Changing a nanobody's interface with ClpS

The target is the ATP-dependent Clp protease adapter protein ClpS from Moraxellaceae.

Target sequence: MTNTKMHFLPTFKILPMLPCCHLDNDNEQDTDLLLAPELKTEEPQYFAVVLYNDDYTPMGFVVEVLMDCFQMPMVKALEVMLAVHREGRGVAGVYSRDIAETKSWAVNTAARKAGYPLLALVEPC

Starting nanobody, numbered sequentially along the chain: QVQLVESGGGLVQAGGSLRLSCAASGSLFRFFDMGWYRQAPGKQRELVAAITYRGRTNYADSVKGRFTLSRDNAKNTVYLQMNSLKPEDTAVYYCNVIGMSKYWGQGTQVTVSS

The predicted pose of the binder on its target:
Amino acid sequence: MTNTKMHFLPTFKILPMLPCCHLDNDNEQDTDLLLAPELKTEEPQYFAVVLYNDDYTPMGFVVEVLMDCFQMPMVKALEVMLAVHREGRGVAGVYSRDIAETKSWAVNTAARKAGYPLLALVEPC
Amino acid sequence: QVQLVESGGGLVQAGGSLRLSCAASGSLFRFFDMGWYRQAPGKQRELVAAITYRGRTNYADSVKGRFTLSRDNAKNTVYLQMNSLKPEDTAVYYCNVIGMSKYWGQGTQVTVSS
């Protein structure tokens, strides 16, 4: 079987992800004190917009979209693009839920309009 | 942002040759695939040649065999050697990073006379 063994990369690999939102969450039970004991944040306040590498999107498009959708200076956009290329993913920014969703949608829409499979996802912090 | 300066255009007789150069600013150049585009009056800009950051080239069918694209990463420059030029190659030629669409240089005019 290859499930756990598929992590044949022995070091921590694609996921040097910043733990934007720490505890887990989502669950909510009743109004009991249950909430109090577990400091679990049921609703994260912040969300990362994360771009994922693929073999078809040109690096120039990634840089341009980072500058346009995230108002990054060129040097920073290059750093994020290189992280996406080398590590498989890169964080473009951290925002409230609605802003992160808007920026993710903007990246994905621009990519599909240009004909590229670039993927931006919103991930809880 | 990215600055791109095209040069080397001019007037040439059909069958002649020109070599275009594109100088890019900054240290970004060696990470990017680069392309030459052309735009004739009243037409849309079209990609005619591309070179990957590793040096592989592709050409539009209309120029294959006549145009050769190369790059020199130490000088942040790409070169388009254009041989056997035809009047239909007349256009303003632009270089850019493949995938970028918003910034363009002034281009360099190529005019091929009969």

All structures here, and the effect of every change, are inferred from computer predictions rather than measured.

The first variant, L28V/G99S, changes the nanobody's CDR1 and CDR3 loops and scores far below the starting design, which stays as the template. The variant cannot be placed reliably on ClpS. In the template, L28 rests against target L78, while G99 grazes target P58, G60, F61, E64 and Y116. Glycine has no side chain, so even serine may crowd this spot.

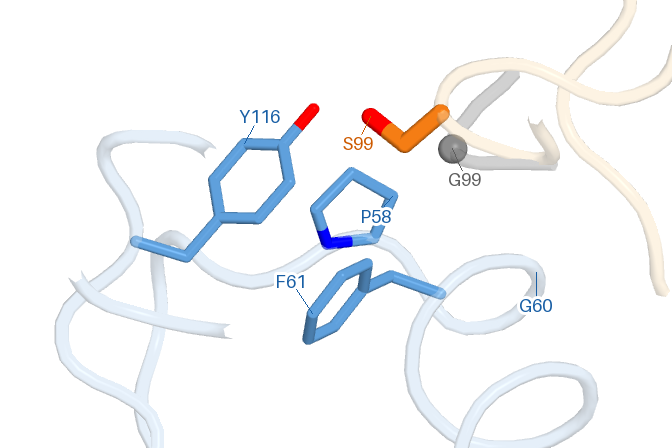
G99S laid onto the template's pose near target P58, G60, F61 and Y116, with the old residue gray, the new one orange and the target's residues blue. Each close-up shows one of several predicted models, with close polar atoms joined by dashes; the discussion ignores those that don't recur across predictions.

With I98T/K102N in CDR3, predicted affinity decreases sharply. The template's I98 packs against target P58, and K102 forms a salt bridge with target D68. Threonine offers less nonpolar surface and asparagine has no charge, but without a dependable pose it is unclear which matters.

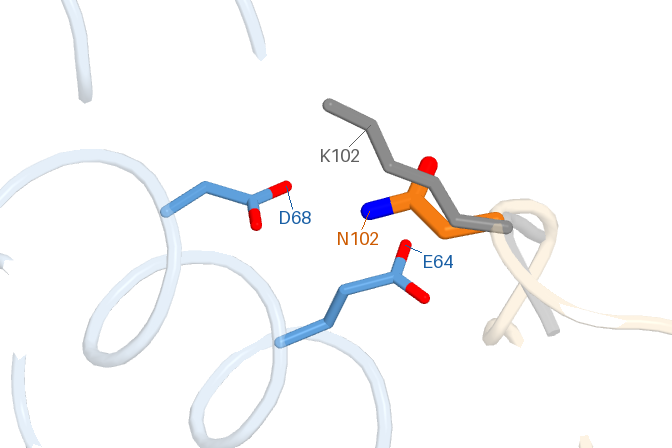
K102N overlaid on the template's pose, beside target E64 and D68.

F31V/F32D in CDR1 is expected to hurt greatly, and its placement is uncertain. F31 lies on target L82, while F32 covers a nonpolar patch formed by target M59, G60, V63 and L78. Burying a charged aspartate there would be costly, which makes F32D the likelier cause.

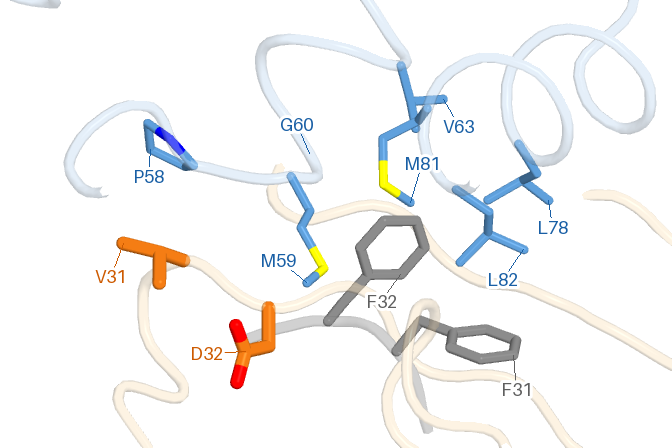
F32D and F31V with target M59, G60, V63, L78 and L82.

The CDR3 pair G99S/K102Y scores far below the template, with no convincing complex. Tyrosine cannot keep lysine's salt bridge to target D68, and serine again adds bulk near target G60. The two poor variants that share G99S suggest a lack of room, though neither isolates it.

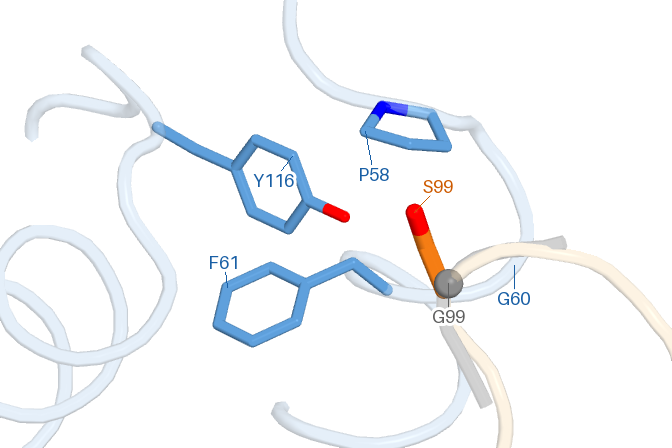
G99S on the template's pose, among target P58, G60, F61 and Y116.

L28V/V97G, in CDR1 and CDR3, is expected to reduce affinity. V28 still reaches target L78, but G97 gives up valine's faint contact with target G60. The nanobody shifts, so that M100 no longer packs against target V63 and E64, nor K102 against target D68. V97 may help hold CDR3 in shape.

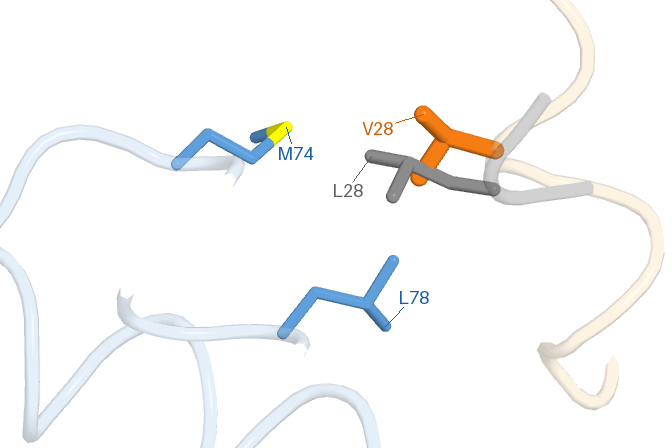
L28V next to target M74 and L78.

Predicted affinity decreases steeply for F31I/M100A/S101P/Y103F, which spans CDR1 and CDR3. No reliable pose emerges. Alanine removes most of the side chain that M100 lays across target G60, V63 and E64. S101 hydrogen-bonds to target E64 through both backbone and side chain, and proline has neither an amide hydrogen nor a hydroxyl to offer. These look costlier than the other two changes, which keep a nonpolar or aromatic side chain.

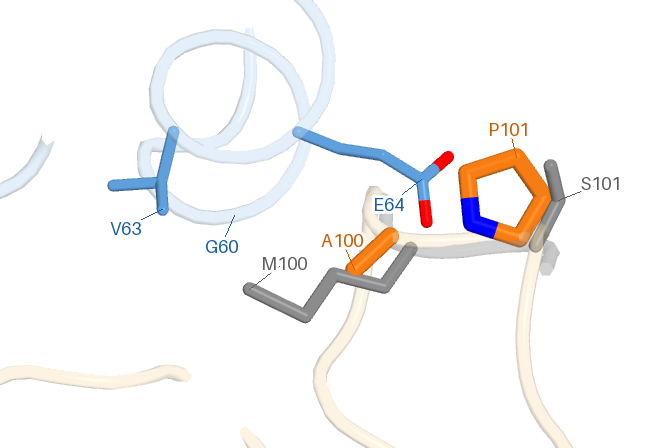
M100A and S101P superimposed on the template's pose, with target G60, V63 and E64.

F32G/G99S, in the same two loops, is expected to reduce affinity substantially. It strips away the ring that covers target M59, V63 and L78 and adds a side chain near target G60. Either could explain why the prediction finds no settled arrangement.

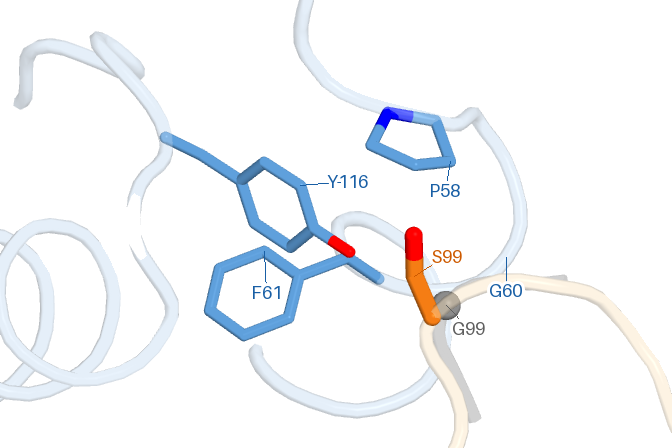
G99S placed on the template's pose by target P58, G60, F61 and Y116.

L28F/Y53F/K102R/Y103L changes all three CDRs and scores about level with the template, which is kept. F28 and F53 preserve the packing against target L78 and M59, respectively. R102 retains the backbone hydrogen bond to target E64 and forms salt bridges with both E64 and D68, while L103 loses only a glancing touch on E64. The main contacts survive, and the added salt bridge brings no evident net gain.

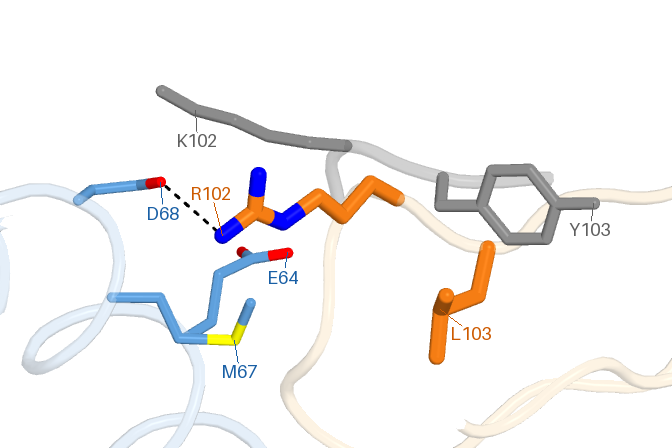
K102R and Y103L beside target E64, M67 and D68.

F32G/Y103F, in CDR1 and CDR3, is expected to hurt badly, and yields no trustworthy pose. Y103 only brushes target E64 and loses just a hydroxyl. The more plausible cause is F32G, which would leave the patch around target M59, V63 and L78 uncovered.

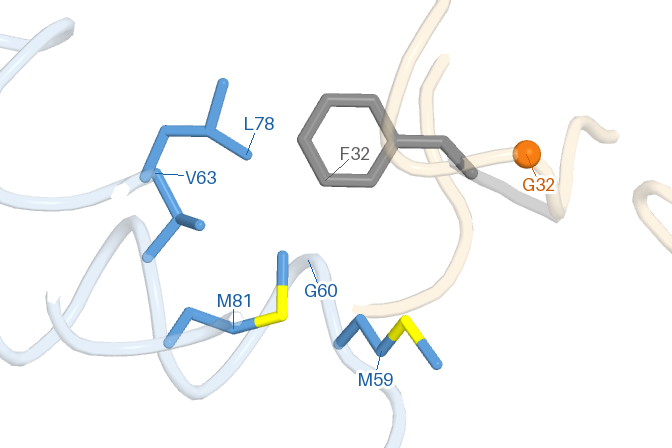
F32G laid onto the template's pose, facing target M59, G60, V63, L78 and M81.

For F31Y/G99L, again in CDR1 and CDR3, predicted affinity decreases greatly. The complex is poorly defined. Tyrosine retains the ring that meets target L82, whereas leucine puts a bulky group where glycine passes close to target P58, G60 and F61. This fits the idea that position 99 has little space.

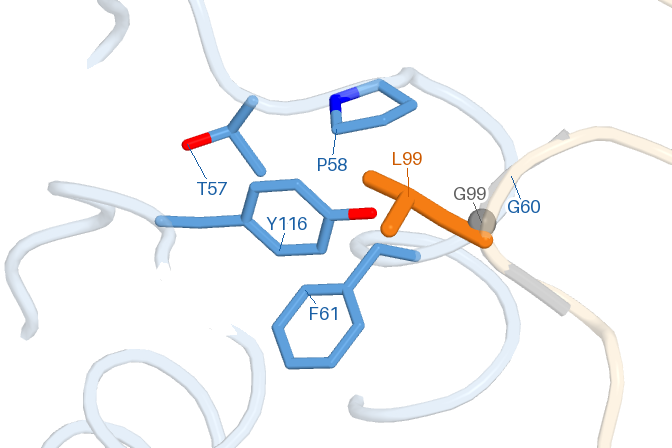
G99L overlaid on the template's pose near target T57, P58, G60, F61 and Y116.

L28I/T52N/R54E/M100F, spread across the three CDRs, is expected to enhance affinity and becomes the template. F100 keeps methionine's contacts with target G60 and E64 and trades V63 for M74, plausibly because a broad ring sits well on this helical surface. In CDR2, N52 gains a contact with target F8, while position 54 still has no steady partner. I28 stays on target L78, and K102 loses its packing against target D68. No single change can take the credit.

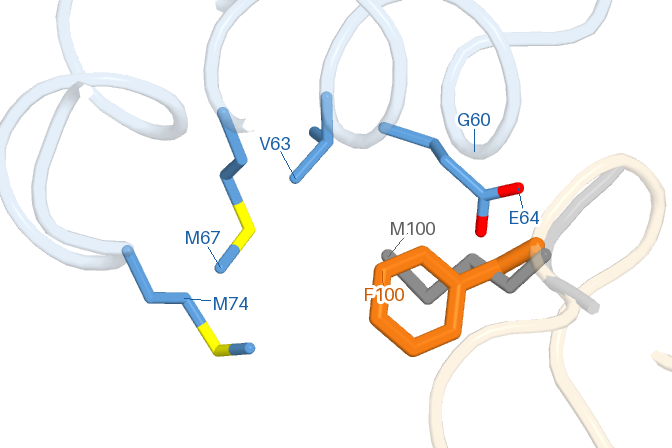
M100F with target G60, V63, E64, M67 and M74, the old binder laid onto the new pose.

Y53R/F100V, in CDR2 and CDR3, scores below the new template. R53 still lies against target M59. V100 touches target G60 and E64 but no longer M74, and as the pose moves, F32 comes off target L78. Valine may be too short to stand in for the ring.

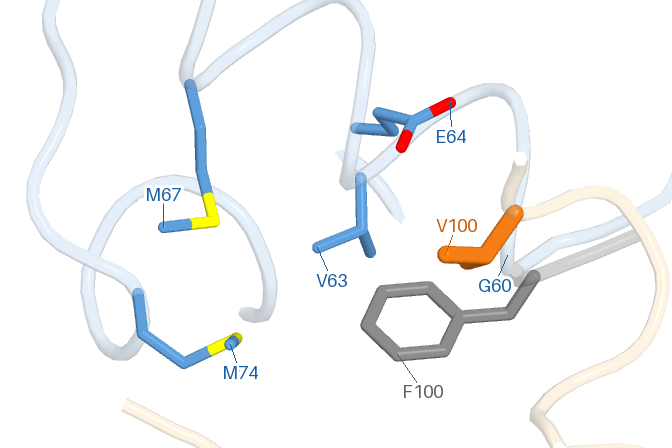
F100V among target G60, V63, E64, M67 and M74.

D33T/I51F, in CDR1 and CDR2, is expected to reduce affinity sharply. D33 and I51 only skim target H7 and F8, respectively, and their replacements make no steady contact. The nanobody moves and I28 leaves target L78. These modest losses do not explain so large a drop, which may instead reflect altered support for the loops.

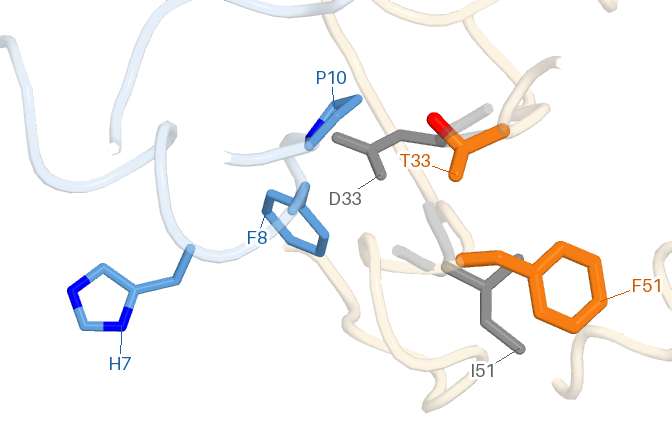
D33T and I51F near target H7, F8 and P10.

With F32L/K102N in CDR1 and CDR3, predicted affinity increases, and both changes are carried forward. In the outgoing template F32 contacts target M59, V63, L78 and M81, whereas L32 keeps only L78. N102 holds the backbone hydrogen bond to target E64 and replaces the salt bridge to D68 with a hydrogen bond. The gain may come from the accompanying shift, which brings F100 and Y103 onto target M67 and lets Y103 hydrogen-bond to target D68. K102N also appeared in the poorly scoring I98T/K102N, so that result probably reflects I98T or the different background.

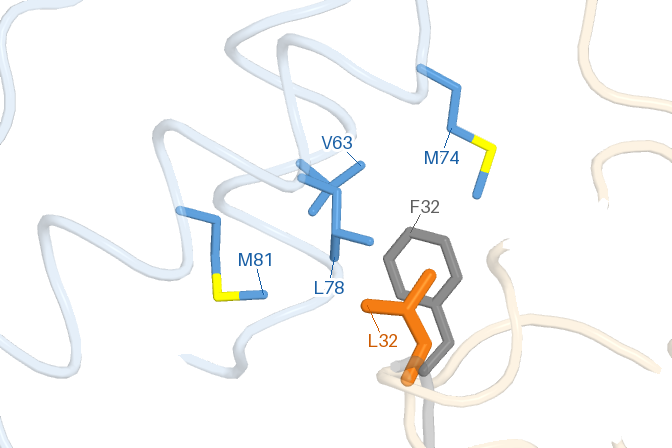
F32L beside target V63, M74, L78 and M81, with the old binder superimposed on the new pose.

R30N/S101P, in CDR1 and CDR3, scores far below this template and has no credible pose. R30 makes no steady contact, but S101 hydrogen-bonds to target E64. Proline would remove that bonding and constrain the loop, making it the main suspect.

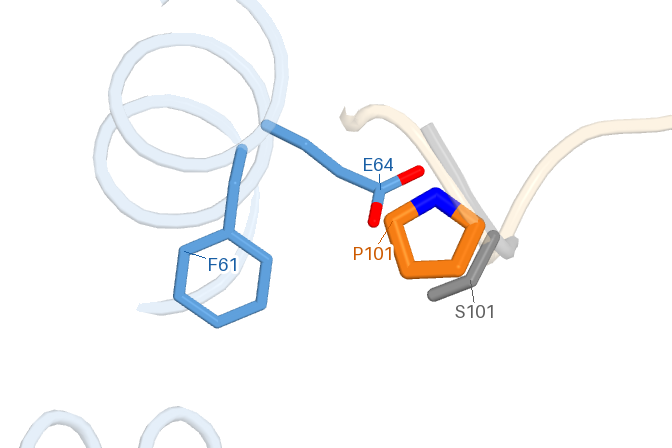
S101P set on the template's pose, next to target F61 and E64.

Y53K/I98Y/F100I/N102S, in CDR2 and CDR3, is expected to hurt. K53 swaps target M59 for H85, and Y98 reaches target M6, F8 and P58 while keeping the backbone hydrogen bond to G60. However, I100 loses the ring's packing on target G60, V63 and M67, and S102 bonds to target E64 but not D68. CDR1 also slides toward target L82. The new contacts apparently fail to make up for those lost along the helix.

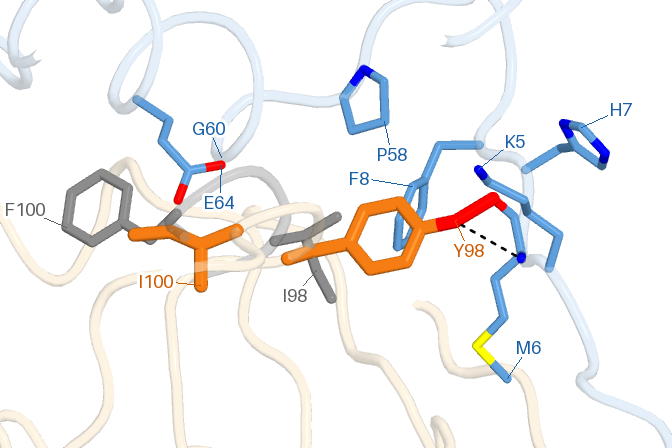
I98Y and F100I with target M6, F8, P58, G60 and E64, the old binder overlaid on the new pose.

Predicted affinity decreases heavily with E54R/G99P/F100W/N102Q in CDR2 and CDR3, and the nanobody's position is unresolved. E54 has no steady partner to lose. Proline may distort the close approach to target G60, tryptophan may be too large beside target V63 and M67, and glutamine may misplace the bond to target D68. Their effects cannot be separated.

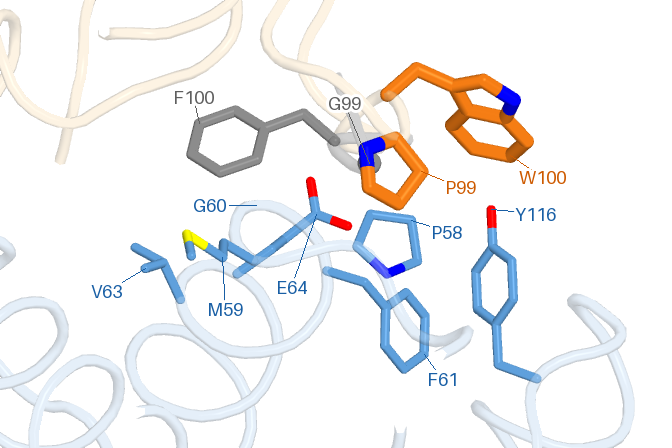
G99P and F100W on the template's pose, near target P58, G60, F61, V63 and E64.

R30P/F31V in CDR1 is expected to help, and the variant becomes the template. Position 30 has no steady target contact before or after. F31 packed against target L78, while V31 only grazes target M59 and L78, and the pose shifts. These contacts do not explain the gain, though proline may favor a useful loop shape. The result also strengthens the case against F32D in the earlier F31V/F32D.

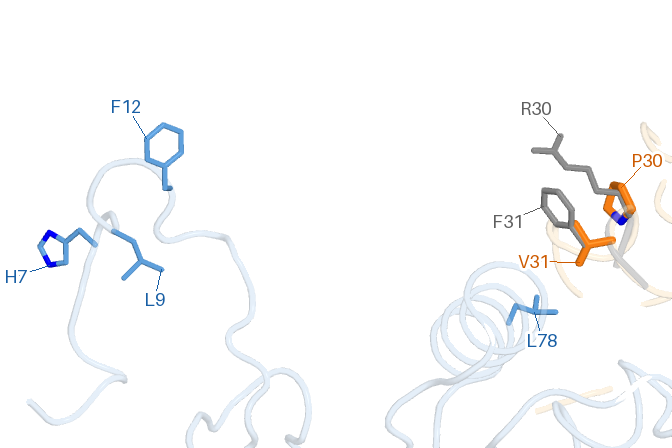
F31V and R30P with target H7, L9, F12 and L78.

That last template is the best design overall. It carries L28I/R30P/F31V/F32L/T52N/R54E/M100F/K102N, scores far above the start and has a confidently predicted interface.

Final sequence: QVQLVESGGGLVQAGGSLRLSCAASGSIFPVLDMGWYRQAPGKQRELVAAINYEGRTNYADSVKGRFTLSRDNAKNTVYLQMNSLKPEDTAVYYCNVIGFSNYWGQGTQVTVSS

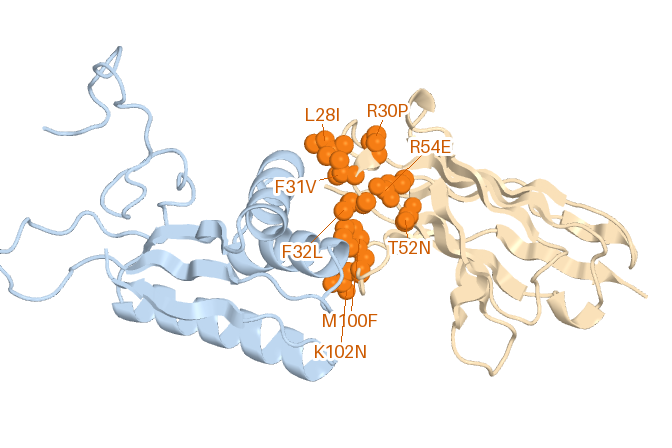
The final complex, with ClpS pale blue, the nanobody pale orange and side chains that differ from the start as orange spheres.

The predictions favor a binder whose CDR3 lies closely along the target's helical stretch from G60 to D68. Phenylalanine at 100 covers target G60, V63, E64 and M67. Serine at 101 and the backbone at 102 hydrogen-bond to target E64. Position 102 suits a polar partner for target D68 and needs no positive charge, while tyrosine at 103 both packs against the helix and bonds to D68.

Beside this core, the predictions favor a hydrophobic side chain at 32, where leucine is enough to meet target M59 and L78. The framework contributes too: Q1 and V2 rest on target M67, and Q1 hydrogen-bonds to the backbone of target M72 and M74.

They disfavor replacing glycine at 99, proline at 101, glycine or aspartate at 32, and smaller aliphatic side chains at 100. Changes at lightly touching positions such as 33, 51 and 97 also carry risk. Every variant combines several changes, so each of these preferences is an inference from the pattern of results.